# Substitutions in a nanobody against a DUF6968 domain-containing protein

The target is a DUF6968 domain-containing protein, or one domain of it: MGESLQLGSIIATRKLTFTHADASVEAVTLMIGVPVSDGADDWICPYLVKAESFQKFFRMTGVDSMQALIHTVSVLQDELSALARKHVGTFQYLDGEDLMLANPLRRSD

The starting nanobody, numbered sequentially rather than by an antibody scheme: QVQLVESGGGLVQAEGSLRLSCLVSGDDFSYSAMGWYRQAPGKQREFVARIYFRGTTKYADSVRGRFTISKDNSKKTLYLQMGSLQPEDTAVYYCRLIGGGDYWGQGTQVTVSS

Predicted structure:
């Protein structure tokens, strides 16, 4: 309830599925909200991972709206990995386990 | 839930130094933005310093060059190293964390005597 109100306007969405340890599958929606100023020259970019059985809301910050957004995109892979461990299952995108999310914190070797 | 506990405040003479610590319990420390704010007697709470997810820092003009914010992800601790302290730095210093929620500590008193 309150988390949806804090997300604001949605600027990007990704649909995933989550397969539980018991082989049940549920739909998951990943949403990124519009970056907003917090009034102290900081910017906050909210995101939400929503499934029927769980959800995760978080706010990344930055010195401007671009940095807040870049920070958000850069952590999504790791956040989904953490949720998969916490809820004991796997995410899929387009029937594969490669979620095709950017990870600018990592450099290819 | 997330809790923040400040420590390291106290009485120090002008030109002295102190290091404040803020121990965070709960999830998502490394992704959260953290900062220090202060409130002097008779004044509104004001921004002091902030550190963002990737280590970028921001300081109020009044403390730039004298204070250093840092964090240790393995210890889930935010620090404020305060140097060249002056009586006008006297205040209650608050730690703040923004992530899944917006959290504040209870504050620690810093008093700088002339």
């Amino acid at each position: 309830m309150g988390e949806s109100l804090q997300l604001g306007s949605i600027i990007a969405t990704r649909k995933l599925t989550f397969t539980h340890a018991d082989a049940s599958v549920e739909a998951v929606t990943l949403m990124i909200g519009v970056p907003v100023s917090d009034g102290a020259d900081d910017w906050i970019c909210p995101y939400l991972v929503k499934a029927e059985s769980f959800q995760k809301f978080f706010r990344m910050t930055g010195v401007d709206s671009m940095q807040a957004l870049i920070h958000t995109v850069s952590v999504l892979q790791d956040e989904l990995s953490a949720l998969a461990r916490k809820h004991v299952g796997t995410f899929q995108y387009l029937d594969g386990e490669d979620l095709m999310l950017a990870n600018p914190l990592r450099r290819s070797d | 839930q997330v809790q923040l506990v400040e420590s390291g405040g106290g009485l120090v003479q002008a030109e002295g130094s102190l290091r404040l610590s803020c121990l965070v319990s709960g999830d998502d420390f490394s992704y959260s933005a953290m900062g220090w704010y202060r409130q002097a007697p008779g004044k509104q709470r004001e921004f002091v310093a902030r550190i963002y997810f990737r280590g970028t820092t921001k300081y109020a003009d009044s403390v730039r060059g004298r204070f250093t914010i840092s964090k240790d992800n393995s210890k889930k601790t935010l620090y404020l190293q305060m140097g060249s302290l002056q009586p006008e730095d006297t205040a209650v210093y608050y730690c703040r964390l923004i992530g899944g929620g917006d959290y504040w500590g209870q504050g620690t008193q810093v008093t700088v005597s002339s």

All structures and all effects of sequence changes described here are computed, not measured.

## 1. Phenylalanine in place of Lys58

Phenylalanine in place of the binder's Lys58 is predicted to destabilize the complex, so the starting design remains the running best. This CDR2 lysine donates a hydrogen bond to the backbone of target Asp41, which a phenyl ring cannot do. Losing that bond is a plausible cause, although the variant cannot be placed reliably on the target.

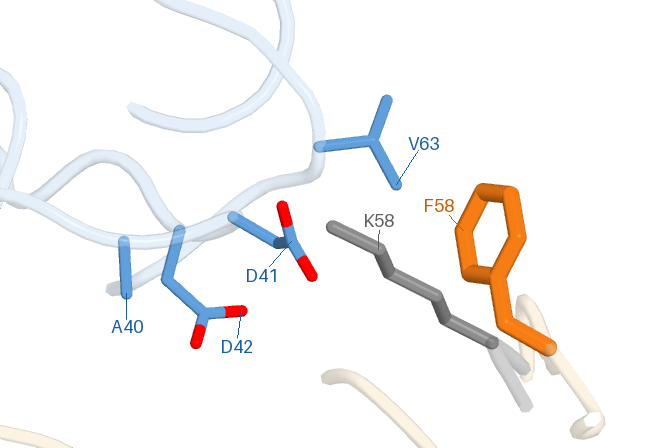
Phenylalanine (new, orange) in place of binder Lys58 (old, gray), with target Ala40, Asp41, Asp42 and Val63 in blue. Only one of the repeated predictions is pictured each time, with dashes for its possible hydrogen bonds; a bond that most other predictions lack is treated as absent in the text.

## 2. Isoleucine in place of Tyr31

With isoleucine in place of Tyr31 in CDR1, the nanobody ranks higher and becomes the running best. The tyrosine rests against target Phe58, Met60, Val75 and Glu79, where a strand meets a helix. Isoleucine keeps all of these but Val75. A compact, branched side chain may fit this largely nonpolar patch better than a long ring with a hydroxyl.

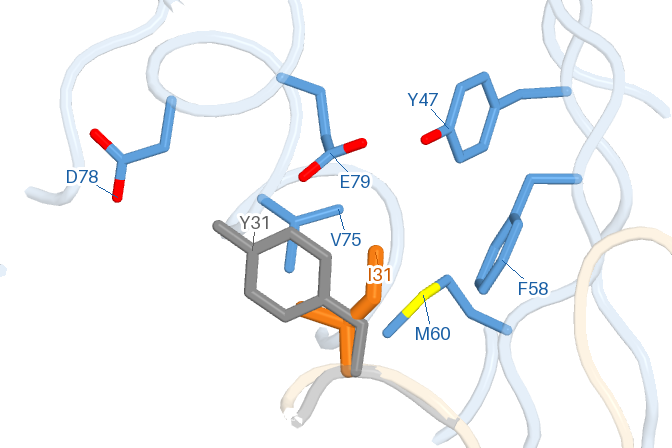
Isoleucine in place of binder Tyr31, with target Phe58, Met60, Val75 and Glu79.

## 3. Arginine in place of Gly101

Arginine in place of Gly101 in CDR3 is expected to hurt badly and is dropped. The glycine only grazes target Arg59, and the variant's binding position is uncertain. In this version of the loop, an added positive charge may be repelled by Arg59 with too little nearby to offset it.

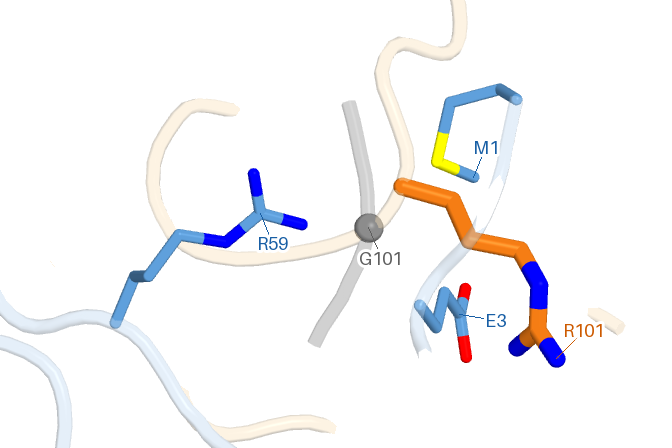
Arginine in place of binder Gly101, overlaid on the earlier design's pose, with target Met1, Glu3 and Arg59.

## 4. Tryptophan in place of Asp28

Tryptophan in place of Asp28 in CDR1 ranks lower than the running best. The aspartate forms a salt bridge with target Lys56 and lies against Phe58, though it also sits near the like-charged Glu79. Tryptophan retains only the Phe58 contact. Its larger surface, even with the repulsion removed, apparently does not make up for the lost polar link.

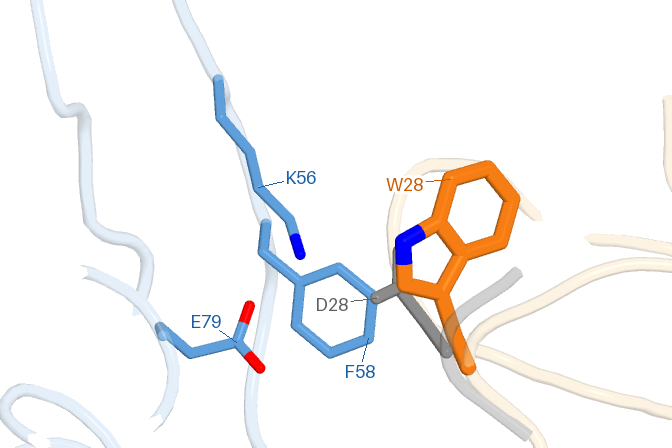
Tryptophan in place of binder Asp28, with target Lys56, Phe58 and Glu79.

## 5. Arginine in place of Gly100

By the model, arginine in place of Gly100 makes the nanobody far less likely to bind, and it is set aside. This CDR3 glycine hydrogen-bonds through its backbone to target Arg59. No dependable complex emerges for the variant, but repulsion between the arginines is a reasonable guess at the cause.

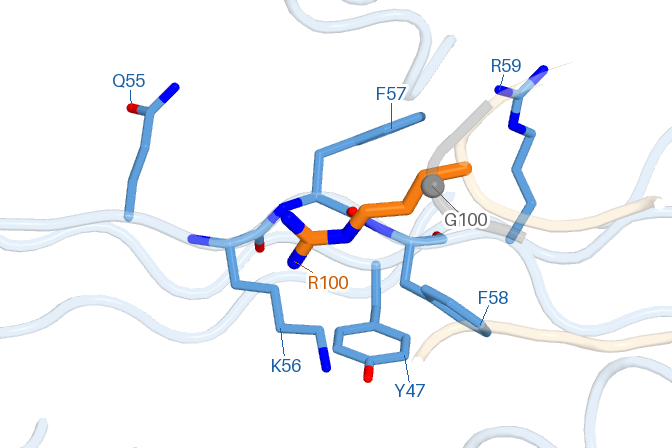
Arginine in place of binder Gly100, overlaid on the earlier design's pose, with target Tyr47 and Gln55 through Arg59.

## 6. Substitutions at 50, 58, 99 and 103

This variant has asparagine in place of Arg50 and of Tyr103, and arginine in place of Lys58 and of Gly99. It ranks far lower, and none of the four is kept.

In the running best, binder Arg50 forms a salt bridge with target Asp42, and binder Lys58 bonds to the backbone of target Asp41. In CDR3, Gly99 pairs backbone to backbone with target Arg59, while Tyr103 has no consistent partner. The variant's placement is unresolved. Losing the salt bridge or adding positive charge beside Arg59 could each matter, but their effects cannot be separated.

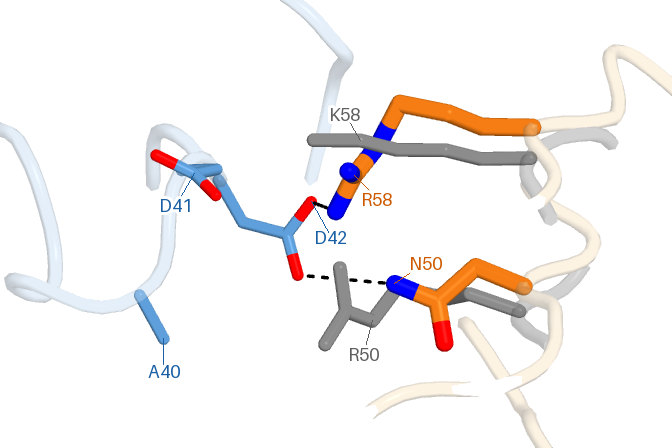
Arginine in place of binder Lys58 and asparagine in place of Arg50, with target Ala40, Asp41 and Asp42.

## 7. Lysine in place of Asp28

Lysine in place of the binder's Asp28 is predicted to destabilize the complex, so aspartate stays. The lysine still touches target Phe58 and gains a salt bridge with Glu79, but attraction to target Lys56 turns into repulsion. Between opposite charges, either sign meets both a partner and an opponent, and here Lys56 seems the more valuable partner.

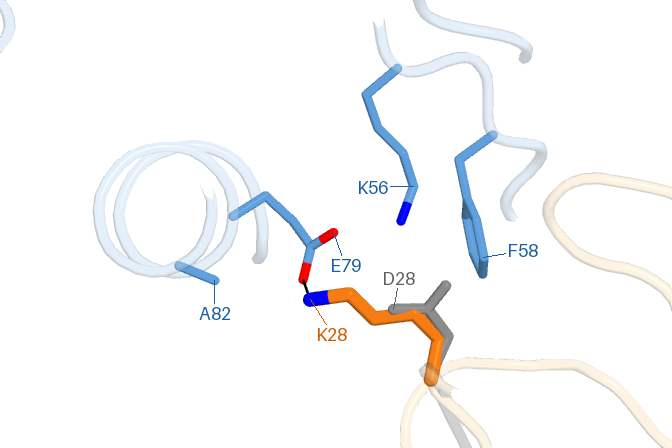
Lysine in place of binder Asp28, with target Lys56, Phe58, Glu79 and Ala82.

## 8. Methionine in place of Asp28

Methionine in place of the binder's Asp28 is expected to hurt and is not retained. The nanobody sits differently on the target, with the methionine making no lasting contact, so this position's links to target Lys56 and Phe58 are gone. As with tryptophan, a hydrophobic side chain appears to be a poor exchange for one that engages Lys56.

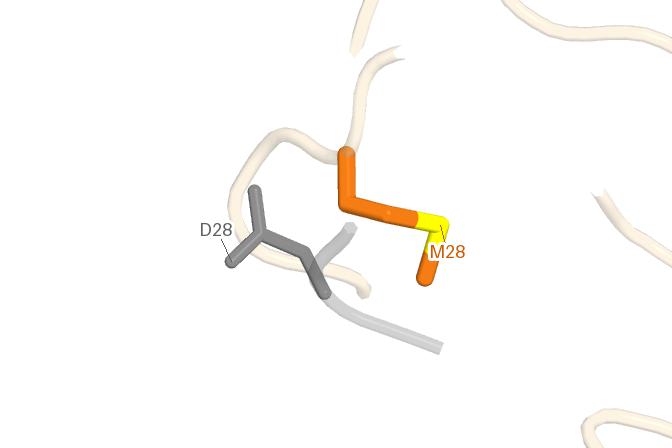
Methionine in place of binder Asp28, with the old binder overlaid on the new pose and no target residue near enough to draw.

## 9. Glutamate in place of Asp102

Glutamate in place of Asp102 in CDR3 ranks about level with the running best, which stays as it is. Both acids make only glancing contact with target Arg59. The charge is conserved and the extra methylene group reaches no new partner, which fits the lack of change.

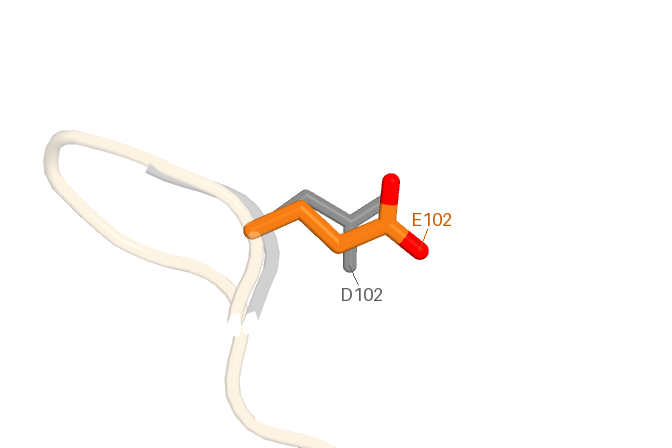
Glutamate in place of binder Asp102, with no target residue near enough to draw.

## 10. Substitutions at 50, 52, 53 and 101

Here the binder carries leucine in place of Arg50, glutamine in place of Tyr52, tyrosine in place of Phe53 and isoleucine in place of Gly101. The set is predicted to destabilize the complex severely and is discarded.

Much of CDR2's grip changes at once. Arg50 pairs with target Asp42, while Tyr52 hydrogen-bonds to that same acid and covers target Thr61, Gly62 and Val63. Binder Phe53 nestles against target Met60, His71 and Val75, whereas Gly101 in CDR3 is peripheral. Without a trustworthy structure for the variant, the drop cannot be traced to any one substitution.

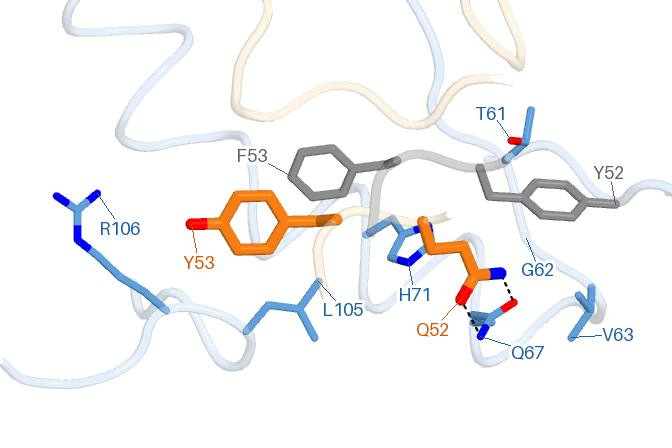
Glutamine in place of binder Tyr52 and tyrosine in place of Phe53, with target residues including Thr61, Gly62, Val63 and His71.

## 11. Substitutions at 28, 98, 100 and 101

Asparagine in place of Asp28, valine in place of Ile98, aspartate in place of Gly100 and arginine in place of Gly101 come together. They are predicted to stabilize the complex, and all four join Ile31 in the running best.

Binder Asn28 hydrogen-bonds to target Lys56 and stays against Phe58, without setting a negative charge beside Glu79. Binder Val98 touches target Thr61, as isoleucine does. Further along CDR3, Asp100 leans on target Phe57, and the backbone hydrogen bond to target Arg59 passes from position 100 to Arg101. Binder Asp102 gains a salt bridge with Arg59, while Gly99 loses its backbone-to-backbone bond there.

Arg101 alone ranks far lower in variant 3, so its context matters. Perhaps the neighboring Asp100 balances its charge, but no single substitution can be credited with the gain.

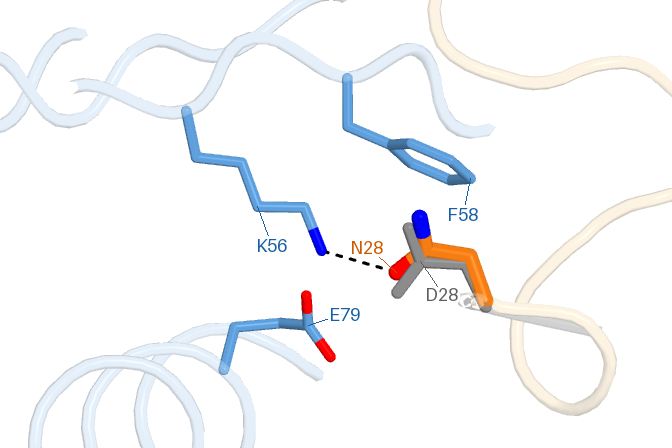
Asparagine in place of binder Asp28, with target Lys56, Phe58 and Glu79.

## 12. Leucine in place of Arg50

With leucine in place of Arg50, the nanobody is far less likely to bind, by the model, so arginine stays. The arginine lies against target Asp42 and forms a salt bridge with it, while the variant finds no convincing position. Because this substitution comes alone, it points more directly than variants 6 and 10 to a need for positive charge at this acidic loop.

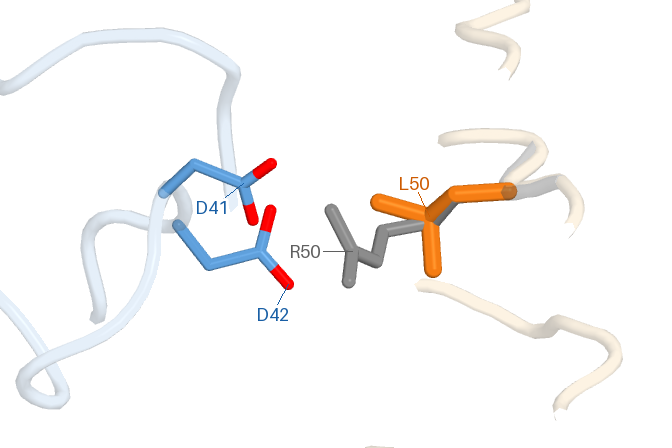
Leucine in place of binder Arg50, overlaid on the earlier design's pose, with target Asp41 and Asp42.

## 13. Substitutions at 28, 32, 56 and 58

The binder receives glutamate in place of Asn28, methionine in place of Ser32, isoleucine in place of Thr56 and phenylalanine in place of Lys58. Together they are expected to hurt greatly, and none is carried forward.

Glu28 makes a salt bridge with target Lys56, and Met32, like serine, only brushes target Phe58. The losses lie in CDR2. Ile56 cannot keep threonine's hydrogen bond to target Gln67, and the new phenylalanine gives up lysine's hydrogen bond and salt bridge to target Asp41. The backbone bond from binder Phe53 to target His71 also disappears. Variant 1 suggests that removing Lys58 explains some of the decline.

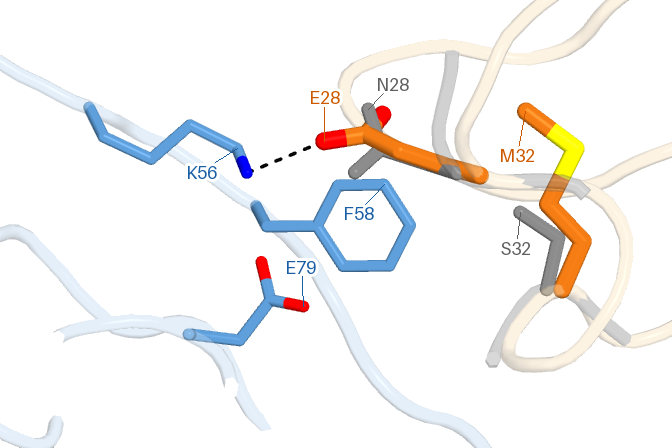
Glutamate in place of binder Asn28 and methionine in place of Ser32, with target Lys56, Phe58 and Glu79.

## 14. Glutamate in place of Arg96

Glutamate in place of Arg96 in CDR3 ranks far lower and is rejected. In the running best, this arginine forms a salt bridge with target Asp38. Reversing the charge would put one acid near another, a likely explanation even though the variant's own contacts are too uncertain to read.

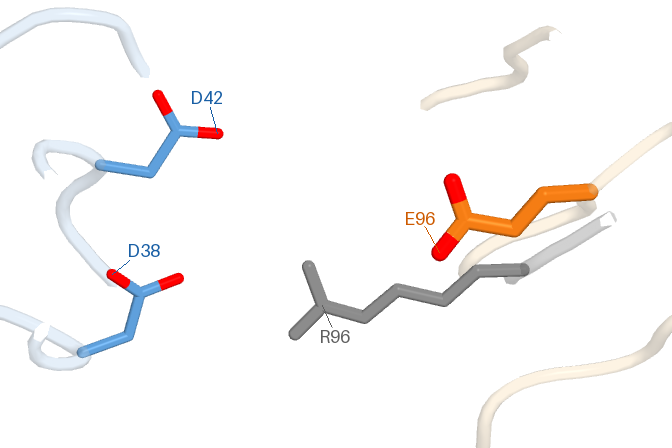
Glutamate in place of binder Arg96, with target Asp38 and Asp42.

## 15. Isoleucine in place of Tyr52

Isoleucine in place of Tyr52 in CDR2 is predicted to stabilize the complex greatly, and this variant becomes the running best. Isoleucine stays against target Thr61 and Gly62 but gives up tyrosine's contacts with Val63 and Asp42, including the hydrogen bond.

Elsewhere, binder Asn28 gains a hydrogen bond to target Glu79. Binder Arg50 no longer presses against Asp42, though their salt bridge remains, and binder Phe53 and Thr56 lose their respective hydrogen bonds to target His71 and Gln67. These changes, mostly losses, do not explain so large a gain. A smaller side chain may simply let the surfaces settle together more comfortably.

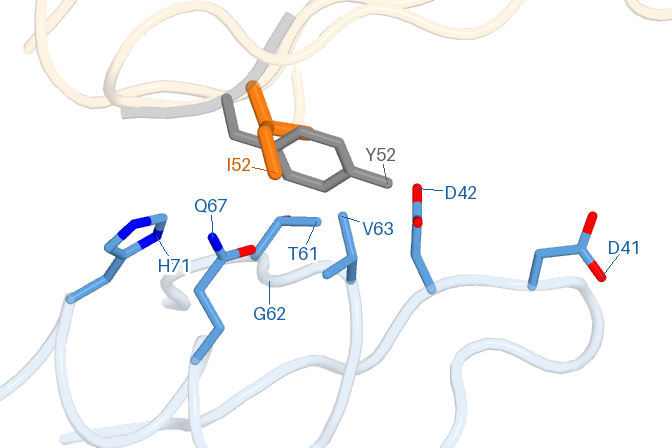
Isoleucine in place of binder Tyr52, with target residues including Asp42, Thr61, Gly62 and Val63.

## 16. Proline in place of Ile52

Proline in place of Ile52 leaves the nanobody far less likely to bind, by the model, and isoleucine is kept. Position 52 loses its hold on target Thr61 and Gly62, and binder Asn28 loses its bond to target Glu79. Contacts gained by binder Arg50, Arg54 and Val98, with target Asp42, His71 and Thr61 respectively, do not compensate. Proline restricts the backbone and lacks an amide hydrogen, so it may also distort CDR2.

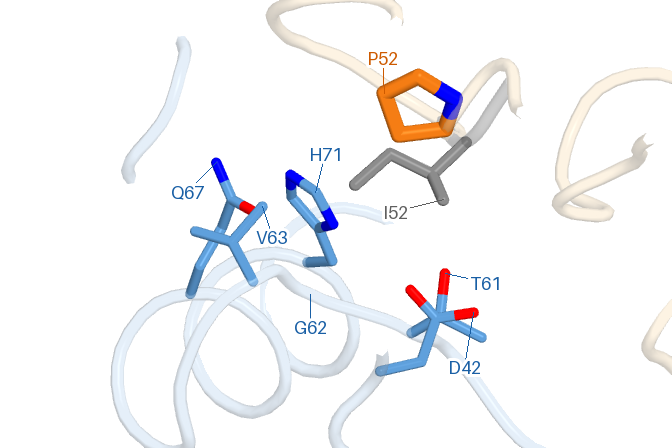
Proline in place of binder Ile52, with target residues including Asp42, Thr61, Gly62 and His71.

## What this target wants from a binder

The best design overall is variant 15: QVQLVESGGGLVQAEGSLRLSCLVSGDNFSISAMGWYRQAPGKQREFVARIIFRGTTKYADSVRGRFTISKDNSKKTLYLQMGSLQPEDTAVYYCRLVGDRDYWGQGTQVTVSS

It carries Asn28, Ile31, Ile52, Val98, Asp100 and Arg101, ranks far higher than the start, and has a confidently predicted interface.

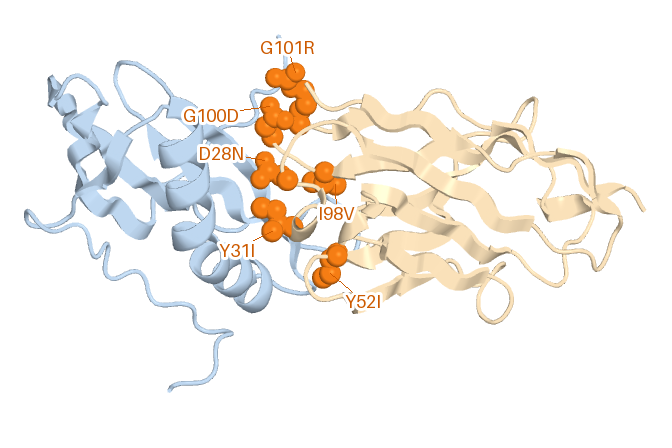
The whole final complex, with the target in pale blue, the binder in pale orange and side chains that differ from the start as orange spheres.

The predictions favor positive side chains facing the target's acidic stretch. Binder Arg50 pairs with target Asp42 and binder Lys58 with target Asp41. Binder Arg96 also appears worth keeping, although its bridge to target Asp38 is not among the final contacts.

At the center, they favor hydrophobic side chains: Ile31 on target Phe58 and Met60, and Ile52 on target Thr61 and Gly62, alongside the original Phe53 on target Met60, His71 and Val75. Each isoleucine outranks tyrosine as a single substitution.

At binder position 28, they lean toward a short polar side chain, with asparagine reaching both target Lys56 and Glu79. Around target Phe57 and Arg59, they favor a CDR3 offering the Gly99 backbone and the acids Asp100 and Asp102. The support for Asn28 and Asp100 comes only from a combined change.

The predictions argue against removing the binder's basic anchors, against tryptophan, methionine or lysine at 28, against proline at 52, and against adding arginine on its own at 100 or 101.